# Fitting a nanobody to a post-transcriptional regulator

How does a binder cover exposed hydrophobic side chains without stranding the polar groups among them? This site on a post-transcriptional regulator mixes leucine, methionine and aromatic rings with charged helical residues and a loop whose backbone offers hydrogen bonds.

Target sequence: MPDERNDMEKWRTIIEPFLQSKLNEFQLLGLNHLKMDEFWQFVKESLEKKKEEKPERIHEVVAAVMALTVNDYMNKLRVDLFKDSSNTIDQSIFR

Starting nanobody: ELQLVESGGGLVQAGGSLTVSCAASGSISSFDVLGWSRQAPGKERELVAEILSLGLTFYADTVKGRFTISRDNAKNTLYLQMNSLKPEDTAMYYCAAIRIPGRRSARDQYWGQGTQVTVSG

Co-folded model of the target and the binder:
């Protein structure tokens, strides 16, 4: 199978105006320092989590991006936060 | 480096109220997310509440309607007002300040040492 990350990277340029618009929305809602590279990683992760086939058409990708919320991003931060804590504890135990 | 110090924990009766505070050693306005987490004995740490710079808040379902997060940027202090406390709210409460990854600064998150809240009931 093709690498899913390569498939998603083509969309970054194609839908860039919509990405910038959504990023601006997130920044205005309080994620003041969120940058496009970080936001794009979040978008890719969100699109890759679907149980259904990945979007293949531009309107499907745009619709998925426009449906993302600040709470969706906060869920990513929460997972990353606890993942790092758990890994640190595990390493300490083994050392 | 930012240091966070929680205070205001203690023993309280079920149904009671308590406010815990988190004093920061520097400006909290530069952080994207401020929040409270808690860890009960034998359980994993869980998110309780978060507040963004423009006042948008998020709460865990288990505390929604009972707890209120707030911040005072002039005092560099984060608050958690806890009402209608239940024995299951017993935990060590930690505050956190989080920068979104991708900044040039090395640190993404800062944690306090915690303040114990015990609800007898």
């Amino acid at each position: 199978m093709p690498d899913e990350r390569n498939d998603m990277e083509k969309w970054r340029t194609i839908i860039e105006p919509f990405l910038q618009s959504k990023l601006n929305e997130f920044q205005l809602l309080g994620l003041n320092h969120l940058k496009m590279d970080e936001f794009w990683q979040f978008v890719k992760e969100s699109l890759e989590k679907k149980k259904e086939e990945k979007p293949e058409r531009i309107h499907e990708v745009v619709a998925a991006v426009m449906a993302l919320t600040v709470n969706d991003y906060m869920n990513k931060l929460r997972v990353d936060l606890f993942k790092d804590s758990s890994n640190t504890i595990d390493q300490s135990i083994f050392r | 480096e930012l240091q966070l110090v929680e205070s205001g924990g203690g023993l309280v009766q079920a149904g009671g109220s308590l406010t815990v505070s988190c004093a920061a050693s520097g400006s909290i306005s530069s952080f994207d997310v401020l929040g409270w987490s808690r860890q009960a004995p034998g359980k994993e740490r869980e998110l309780v509440a978060e507040i963004l710079s423009l006042g948008l808040t998020f709460y865990a379902d288990t505390v929604k309607g009972r707890f209120t997060i707030s911040r005072d940027n002039a005092k560099n202090t984060l608050y958690l007002q806890m009402n209608s406390l239940k024995p299951e709210d017993t935990a060590m409460y930690y505050c956190a300040a989080i920068r979104i990854p991708g900044r040039r600064s090395a640190r993404d998150q800062y944690w306090g040492q915690g303040t114990q809240v015990t609800v007898s009931g």

All structures and binding effects here are computed, so experiments might tell a different story. Numbering is sequential along each chain and follows no antibody scheme. Target residues are always marked as such, and the others belong to the nanobody. Each variant is made from the running best, initially the starting nanobody, and replaces it only by ranking higher.

## CDR1 and the neighboring binding loops

Problem: S30 grazes target H33, while D32 hydrogen-bonds to that histidine and to the backbone of target N32 and H33. What does S30R+D32Y do?

Solution: The variant ranks lower. It has no reliable placement on the target. Losing the aspartate's hydrogen bonds is a plausible cause, although the arginine may contribute.

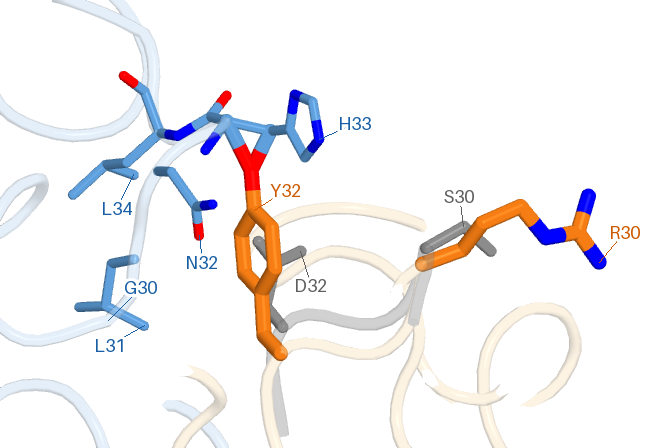
S30R+D32Y beside target N32 and H33, with old side chains in gray, new ones in orange and target residues in blue. The close-ups each come from a single predicted structure, whose polar contacts are dashed; some don't hold up in repeat predictions, and the text doesn't count them.

Problem: G102 and R103 in CDR3 make no lasting contact with the target. How does the more hydrophobic pair G102V+R103F fare?

Solution: Predicted affinity is about the same, and the running best stays. V102 finds no partner and F103 only brushes target E38, so the added hydrophobic surface probably goes unused.

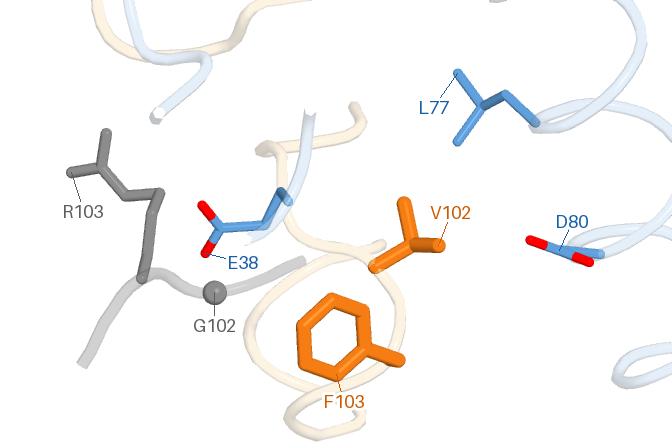
G102V+R103F near target E38, L77 and D80, with the old binder overlaid on the new pose.

Problem: F58 rests against target N71 and M74, and P101 against target E38. What follows from F58D+P101H?

Solution: The calculation disfavors the pair. The new contacts are uncertain, but a charge beside methionine could be costly, as could losing proline's restraint on the loop.

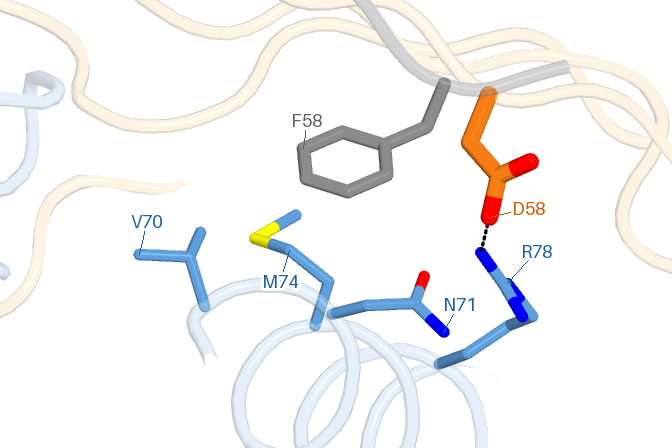
F58D among target V70, N71, M74 and R78.

Problem: D32N+P101Q puts amides in place of the aspartate bonded to target N32 and H33 and the proline touching target E38. How does it rank?

Solution: It ranks lower, and no dependable pose emerges. Asparagine keeps aspartate's shape but trades an acceptor oxygen for a donor group, which may mismatch the target loop. The proline substitution could also be responsible.

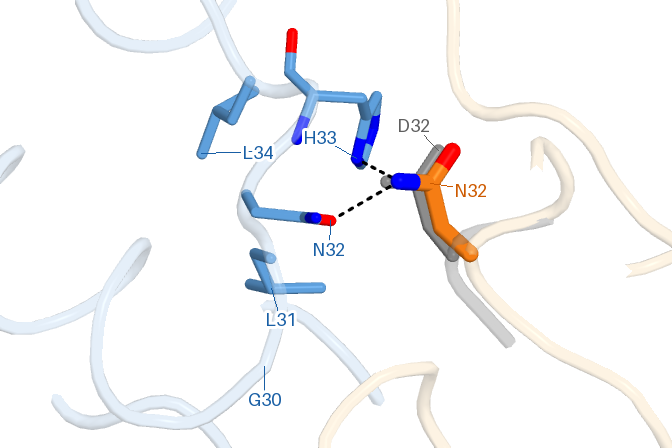
D32N beside the target loop from G30 to L34.

Problem: D32E+I100S lengthens the acid at target N32 and H33 and shrinks a side chain touching target L31, L34 and Y73. What happens?

Solution: Predicted affinity is lower, with the binding geometry unresolved. Glutamate's extra carbon may misalign the hydrogen bonds, though its effect cannot be separated from the serine's.

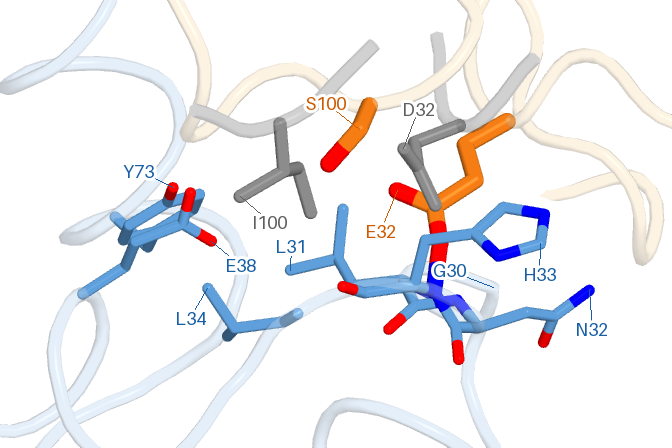
D32E+I100S with target L31, N32, H33, L34 and Y73.

## CDR2 and the target loop

Problem: L54 lies against target G30. What is the effect of the smaller, polar side chain in L54S?

Solution: The variant ranks higher and becomes the running best. The pose shifts, and S54 touches target L29 and hydrogen-bonds to its backbone, while framework W111 loses contact with target L81. A small hydroxyl-bearing residue probably suits this exposed backbone better than leucine, whose side chain cannot form hydrogen bonds.

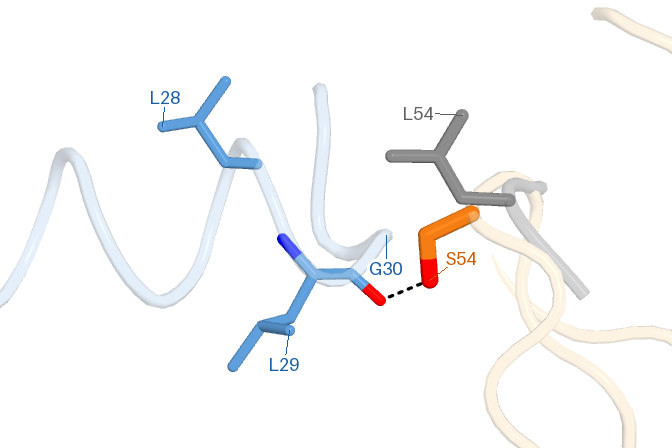
L54S beside target L28, L29 and G30.

Problem: L52 now sits against target G30 and M74. How does the complex respond to L52K?

Solution: The substitution is predicted to destabilize the complex greatly. No convincing pose remains, probably because lysine brings a charge into a nonpolar contact, where little repays the cost of shedding its water.

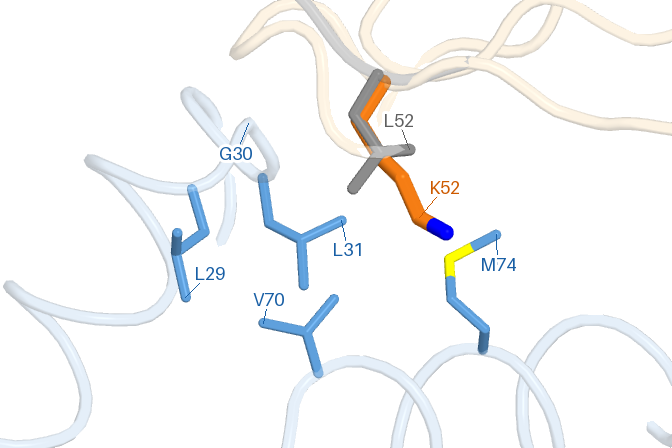
L52K near target G30, L31 and M74, with the variant overlaid on the earlier pose.

Problem: D32K+L52M reverses the charge facing target N32 and H33 and puts a flexible hydrophobic residue against target G30 and M74. Where does it rank?

Solution: It ranks far lower and cannot be placed reliably. Lysine cannot accept hydrogen bonds as aspartate does, which is a likely cause, but methionine is not tested alone.

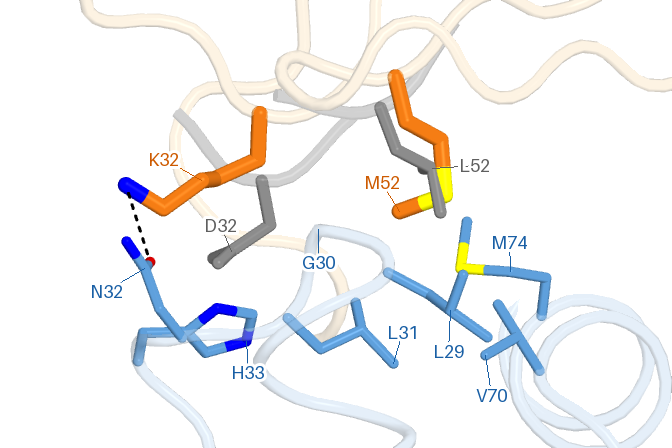
D32K+L52M with target G30, N32, H33 and M74.

## CDR3 and the polar contacts around it

Problem: Neither G102 nor A106 holds a steady contact with the target. What comes of G102Y+A106G?

Solution: The calculation favors the pair, and both substitutions join L54S in the running best. Y102 lies against target L77, D80, L81 and D84 and hydrogen-bonds to the last of these. Salt bridges also appear from R103 to target E38 and from R104 to target D84. Tyrosine's ring and hydroxyl seem suited to this mix of leucines and acids, although G106, which makes no steady contact, may help by letting the loop bend.

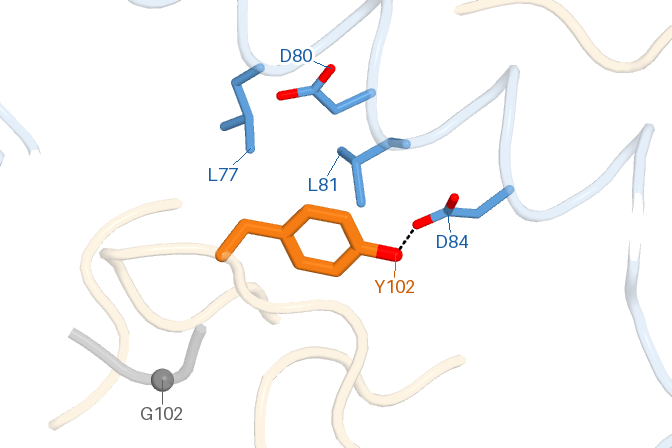
G102Y with target L77, D80, L81 and D84, with the old binder overlaid on the new pose.

Problem: D32 bonds to target N32 and H33, and S54 to the backbone of target L29. What does D32H+S54M do?

Solution: Predicted affinity is much lower, and the pose is uncertain. Both substitutions put larger side chains where short ones meet the target backbone, so two attachments to the same loop may fail together.

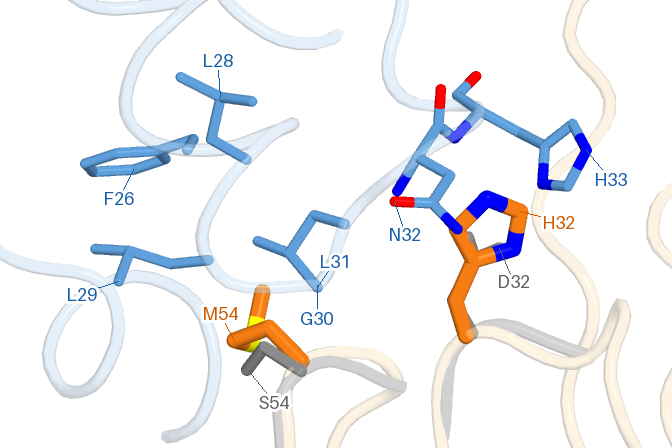
D32H+S54M near target L29, N32 and H33, with the variant overlaid on the earlier pose.

Problem: D32V+R103H replaces the hydrogen-bond partner of target N32 and H33 and the salt-bridge partner of target E38. How does it fare?

Solution: The calculation strongly disfavors it and finds no trustworthy placement. Valine has no polar side-chain atoms and histidine is mostly neutral, so both interactions are probably lost.

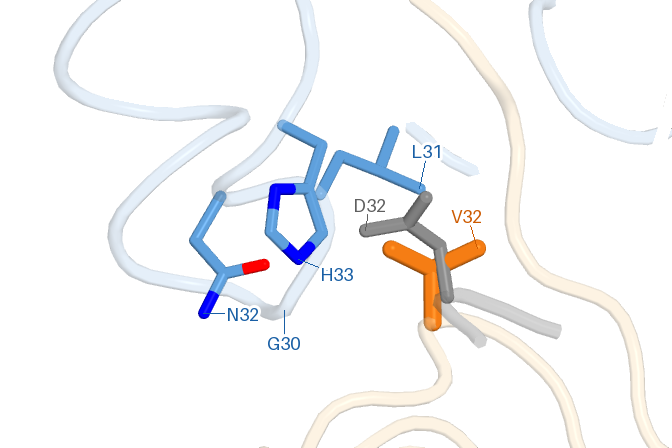
D32V beside target G30, L31, N32 and H33.

Problem: I100 now contacts target L34, Y73 and L77. What happens with the aromatic ring of I100Y?

Solution: The variant ranks lower. In a shifted pose, Y100 meets target H33, and Y102 leaves target D80 for target H33, L34 and E38. I98 loses target L77, and P101 loses target E38. The ring may be too bulky for the isoleucine's place, forcing a rearrangement that costs more than it returns.

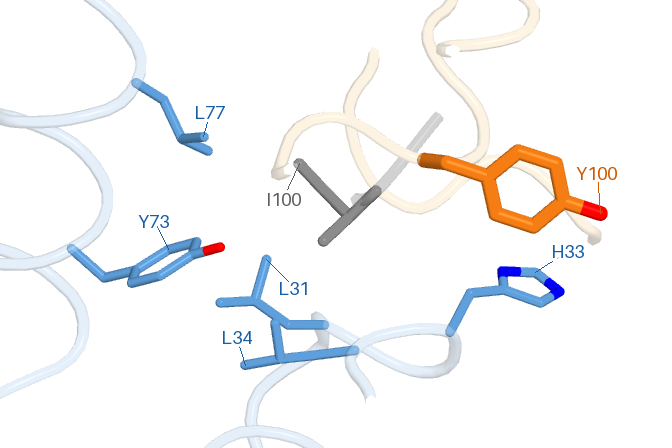
I100Y among target H33, L34, Y73 and L77.

## CDR2 and the helical face

Problem: E50 forms a salt bridge with target R78, and R103 another with target E38. What is the effect of neutralizing both through E50Q+R103Y?

Solution: A large destabilization is predicted. Q50 only skims target M74, Y103 has no stable partner, and I98 and I100 lose target L77. The charge pairs probably help seat the nanobody, though their separate shares are unknown.

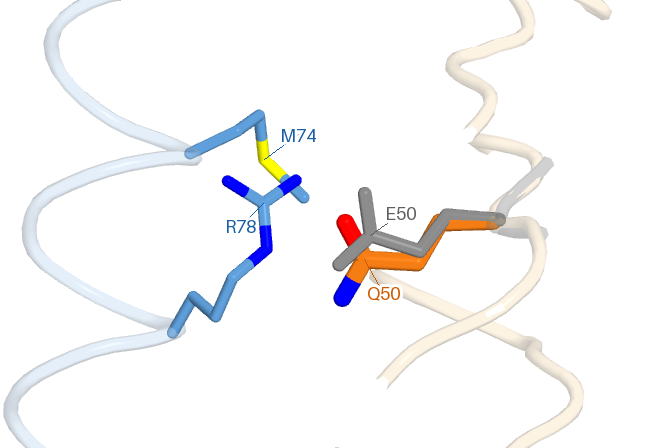
E50Q near target M74 and R78.

Problem: L56 leans on target V70. How does a larger hydrophobic side chain, L56F, compare?

Solution: It ranks far lower. F56 leaves target V70 and scarcely reaches target L29. W111 gains target F82, but D32 loses its bonds to the backbone of target N32 and H33. The rigid ring apparently fits poorly enough to disturb distant contacts.

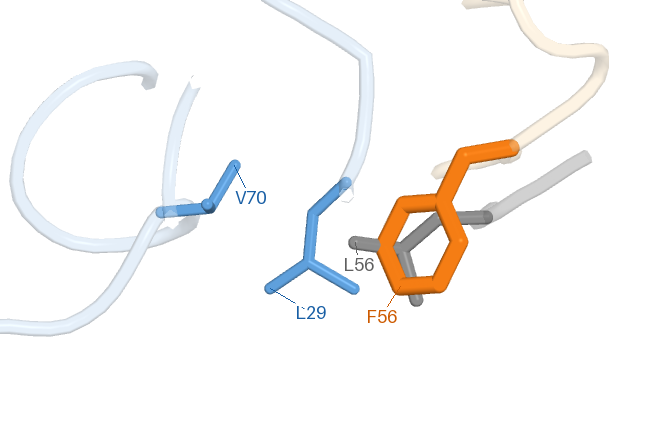
L56F with target L29 and V70.

Problem: L56T puts a smaller, partly polar residue at the same contact with target V70. What is the result?

Solution: Predicted affinity is lower. T56 also loses target V70 and only grazes target L29. Together, the two variants suggest that leucine's reach and shape suit this spot.

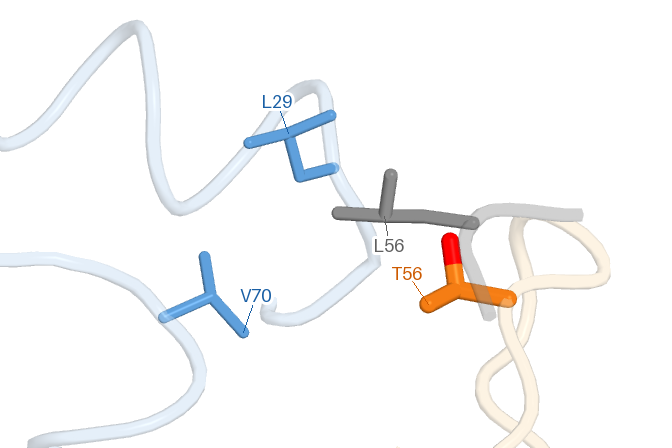
L56T with target L29 and V70.

## CDR3 between the target loop and helices

Problem: I100 still touches target L34, Y73 and L77. What does the polar substitution I100N do?

Solution: The ranking is essentially unchanged, so the running best keeps isoleucine. The pose shifts and N100 rests on target H33. D32 gains packing against target N32, L52 reaches target L31, and the R99 backbone bonds to target H33. These gains appear to offset the CDR3 contacts lost at target E38, L77 and D80.

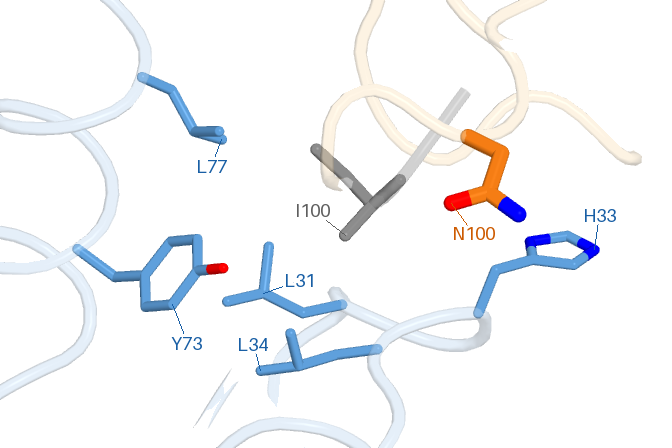
I100N among target L31, H33, L34, Y73 and L77.

Problem: V33 touches target M74, and Y102 spans target L77, D80, L81 and D84. How does V33I+Y102R fare, with its positive charge near those acids?

Solution: It is strongly disfavored by the calculation. I33 keeps target M74, but R102 holds no lasting contact, and the shifted pose costs D32 a backbone bond. Nearby acids seem insufficient to make arginine a substitute for the ring, although the bulkier I33 may contribute.

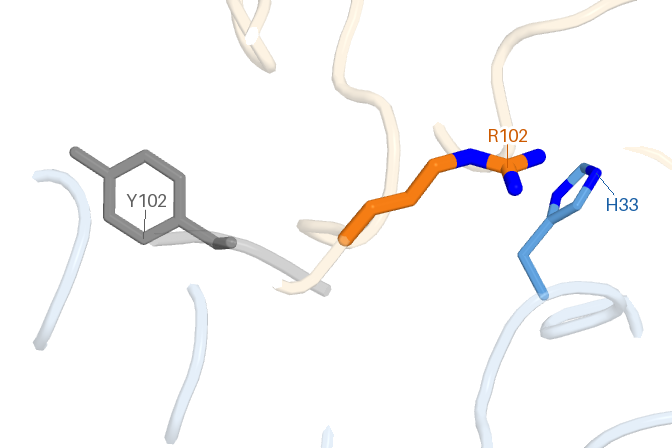
Y102R and target H33, with the old binder overlaid on the new pose.

Problem: S54 bonds to target L29, and Y102 lies along target L77, D80, L81 and D84. What happens when S54L+Y102G restores their starting residues?

Solution: The variant ranks far lower, with no well-defined pose. Losing both sets of contacts is the likely reason. Only A106G now separates it from the start, so that glycine alone does not preserve the earlier gains.

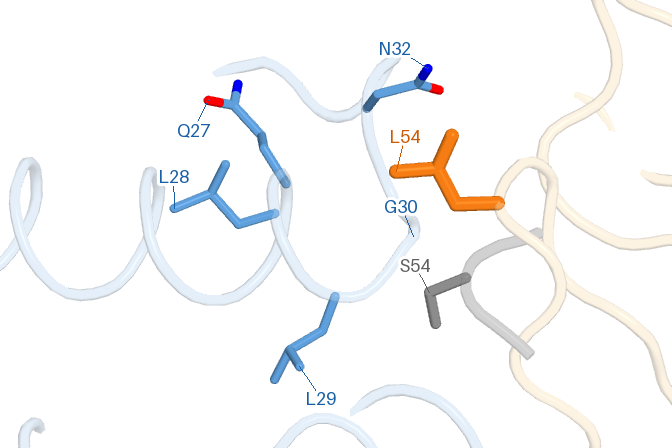
S54L near target L28, L29 and G30.

Problem: I100 contacts target L34, Y73 and L77, while R103 pairs with target E38. What follows from I100N+R103W?

Solution: The pair is predicted to stabilize the complex and is carried forward. In a shifted pose, W103 lies against target Q41, F42, E45, Y73 and K76, while N100 just brushes target H33. The loop contacts gained with I100N alone return, and Y102 leaves target L77 and D80 to bond with target E38. Since I100N alone is neutral, tryptophan probably supplies the gain by laying its broad ring across two helices. Whether it needs N100 is untested.

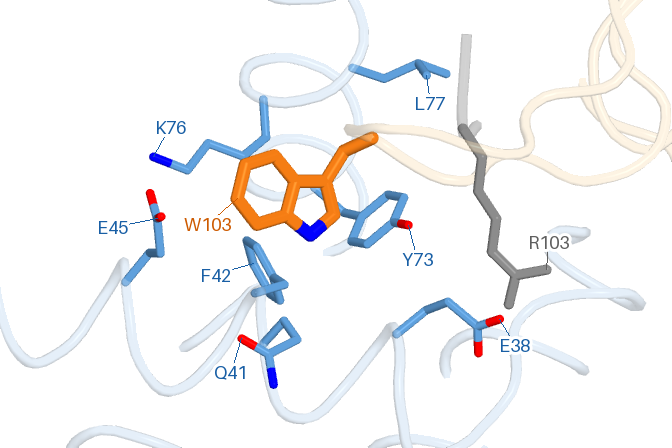
R103W among target Q41, F42, E45, Y73 and K76, with the old binder overlaid on the new pose.

## The whole interface

The best design overall carries L54S+I100N+G102Y+R103W+A106G. It ranks far higher than the start, and its interface is predicted with moderate confidence.

Final nanobody: ELQLVESGGGLVQAGGSLTVSCAASGSISSFDVLGWSRQAPGKERELVAEILSSGLTFYADTVKGRFTISRDNAKNTLYLQMNSLKPEDTAMYYCAAIRNPYWRSGRDQYWGQGTQVTVSG

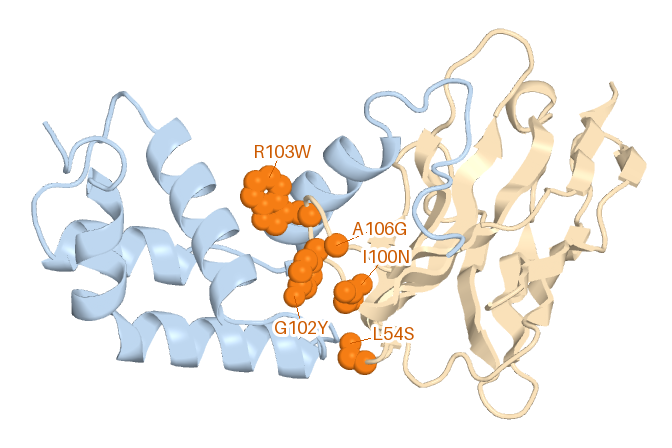
The final complex, with the target in pale blue, the nanobody in pale orange and side chains that differ from the start as orange spheres.

Along the target loop from L29 to H33, the predictions favor short polar side chains that bond to backbone: D32, S53 and S54. Every variant replacing D32 ranks lower, although each carries a second substitution.

Around target V70 and M74, they favor the hydrophobic set V33, L52, L56 and F58, with E50 pairing with target R78. They argue against lysine at 52 and phenylalanine or threonine at 56 and, less directly, against removing the ring at 58 or the charge at 50.

In CDR3, they favor aromatic residues that reach a matching surface: tyrosine at 102, which combines packing with a hydrogen bond to an acid, and tryptophan at 103, against target F42 and Y73. A ring alone is no guarantee, since phenylalanine and tyrosine at 103 find little to touch in their variants. Position 100 tolerates isoleucine or asparagine, while the bulkier tyrosine is disfavored.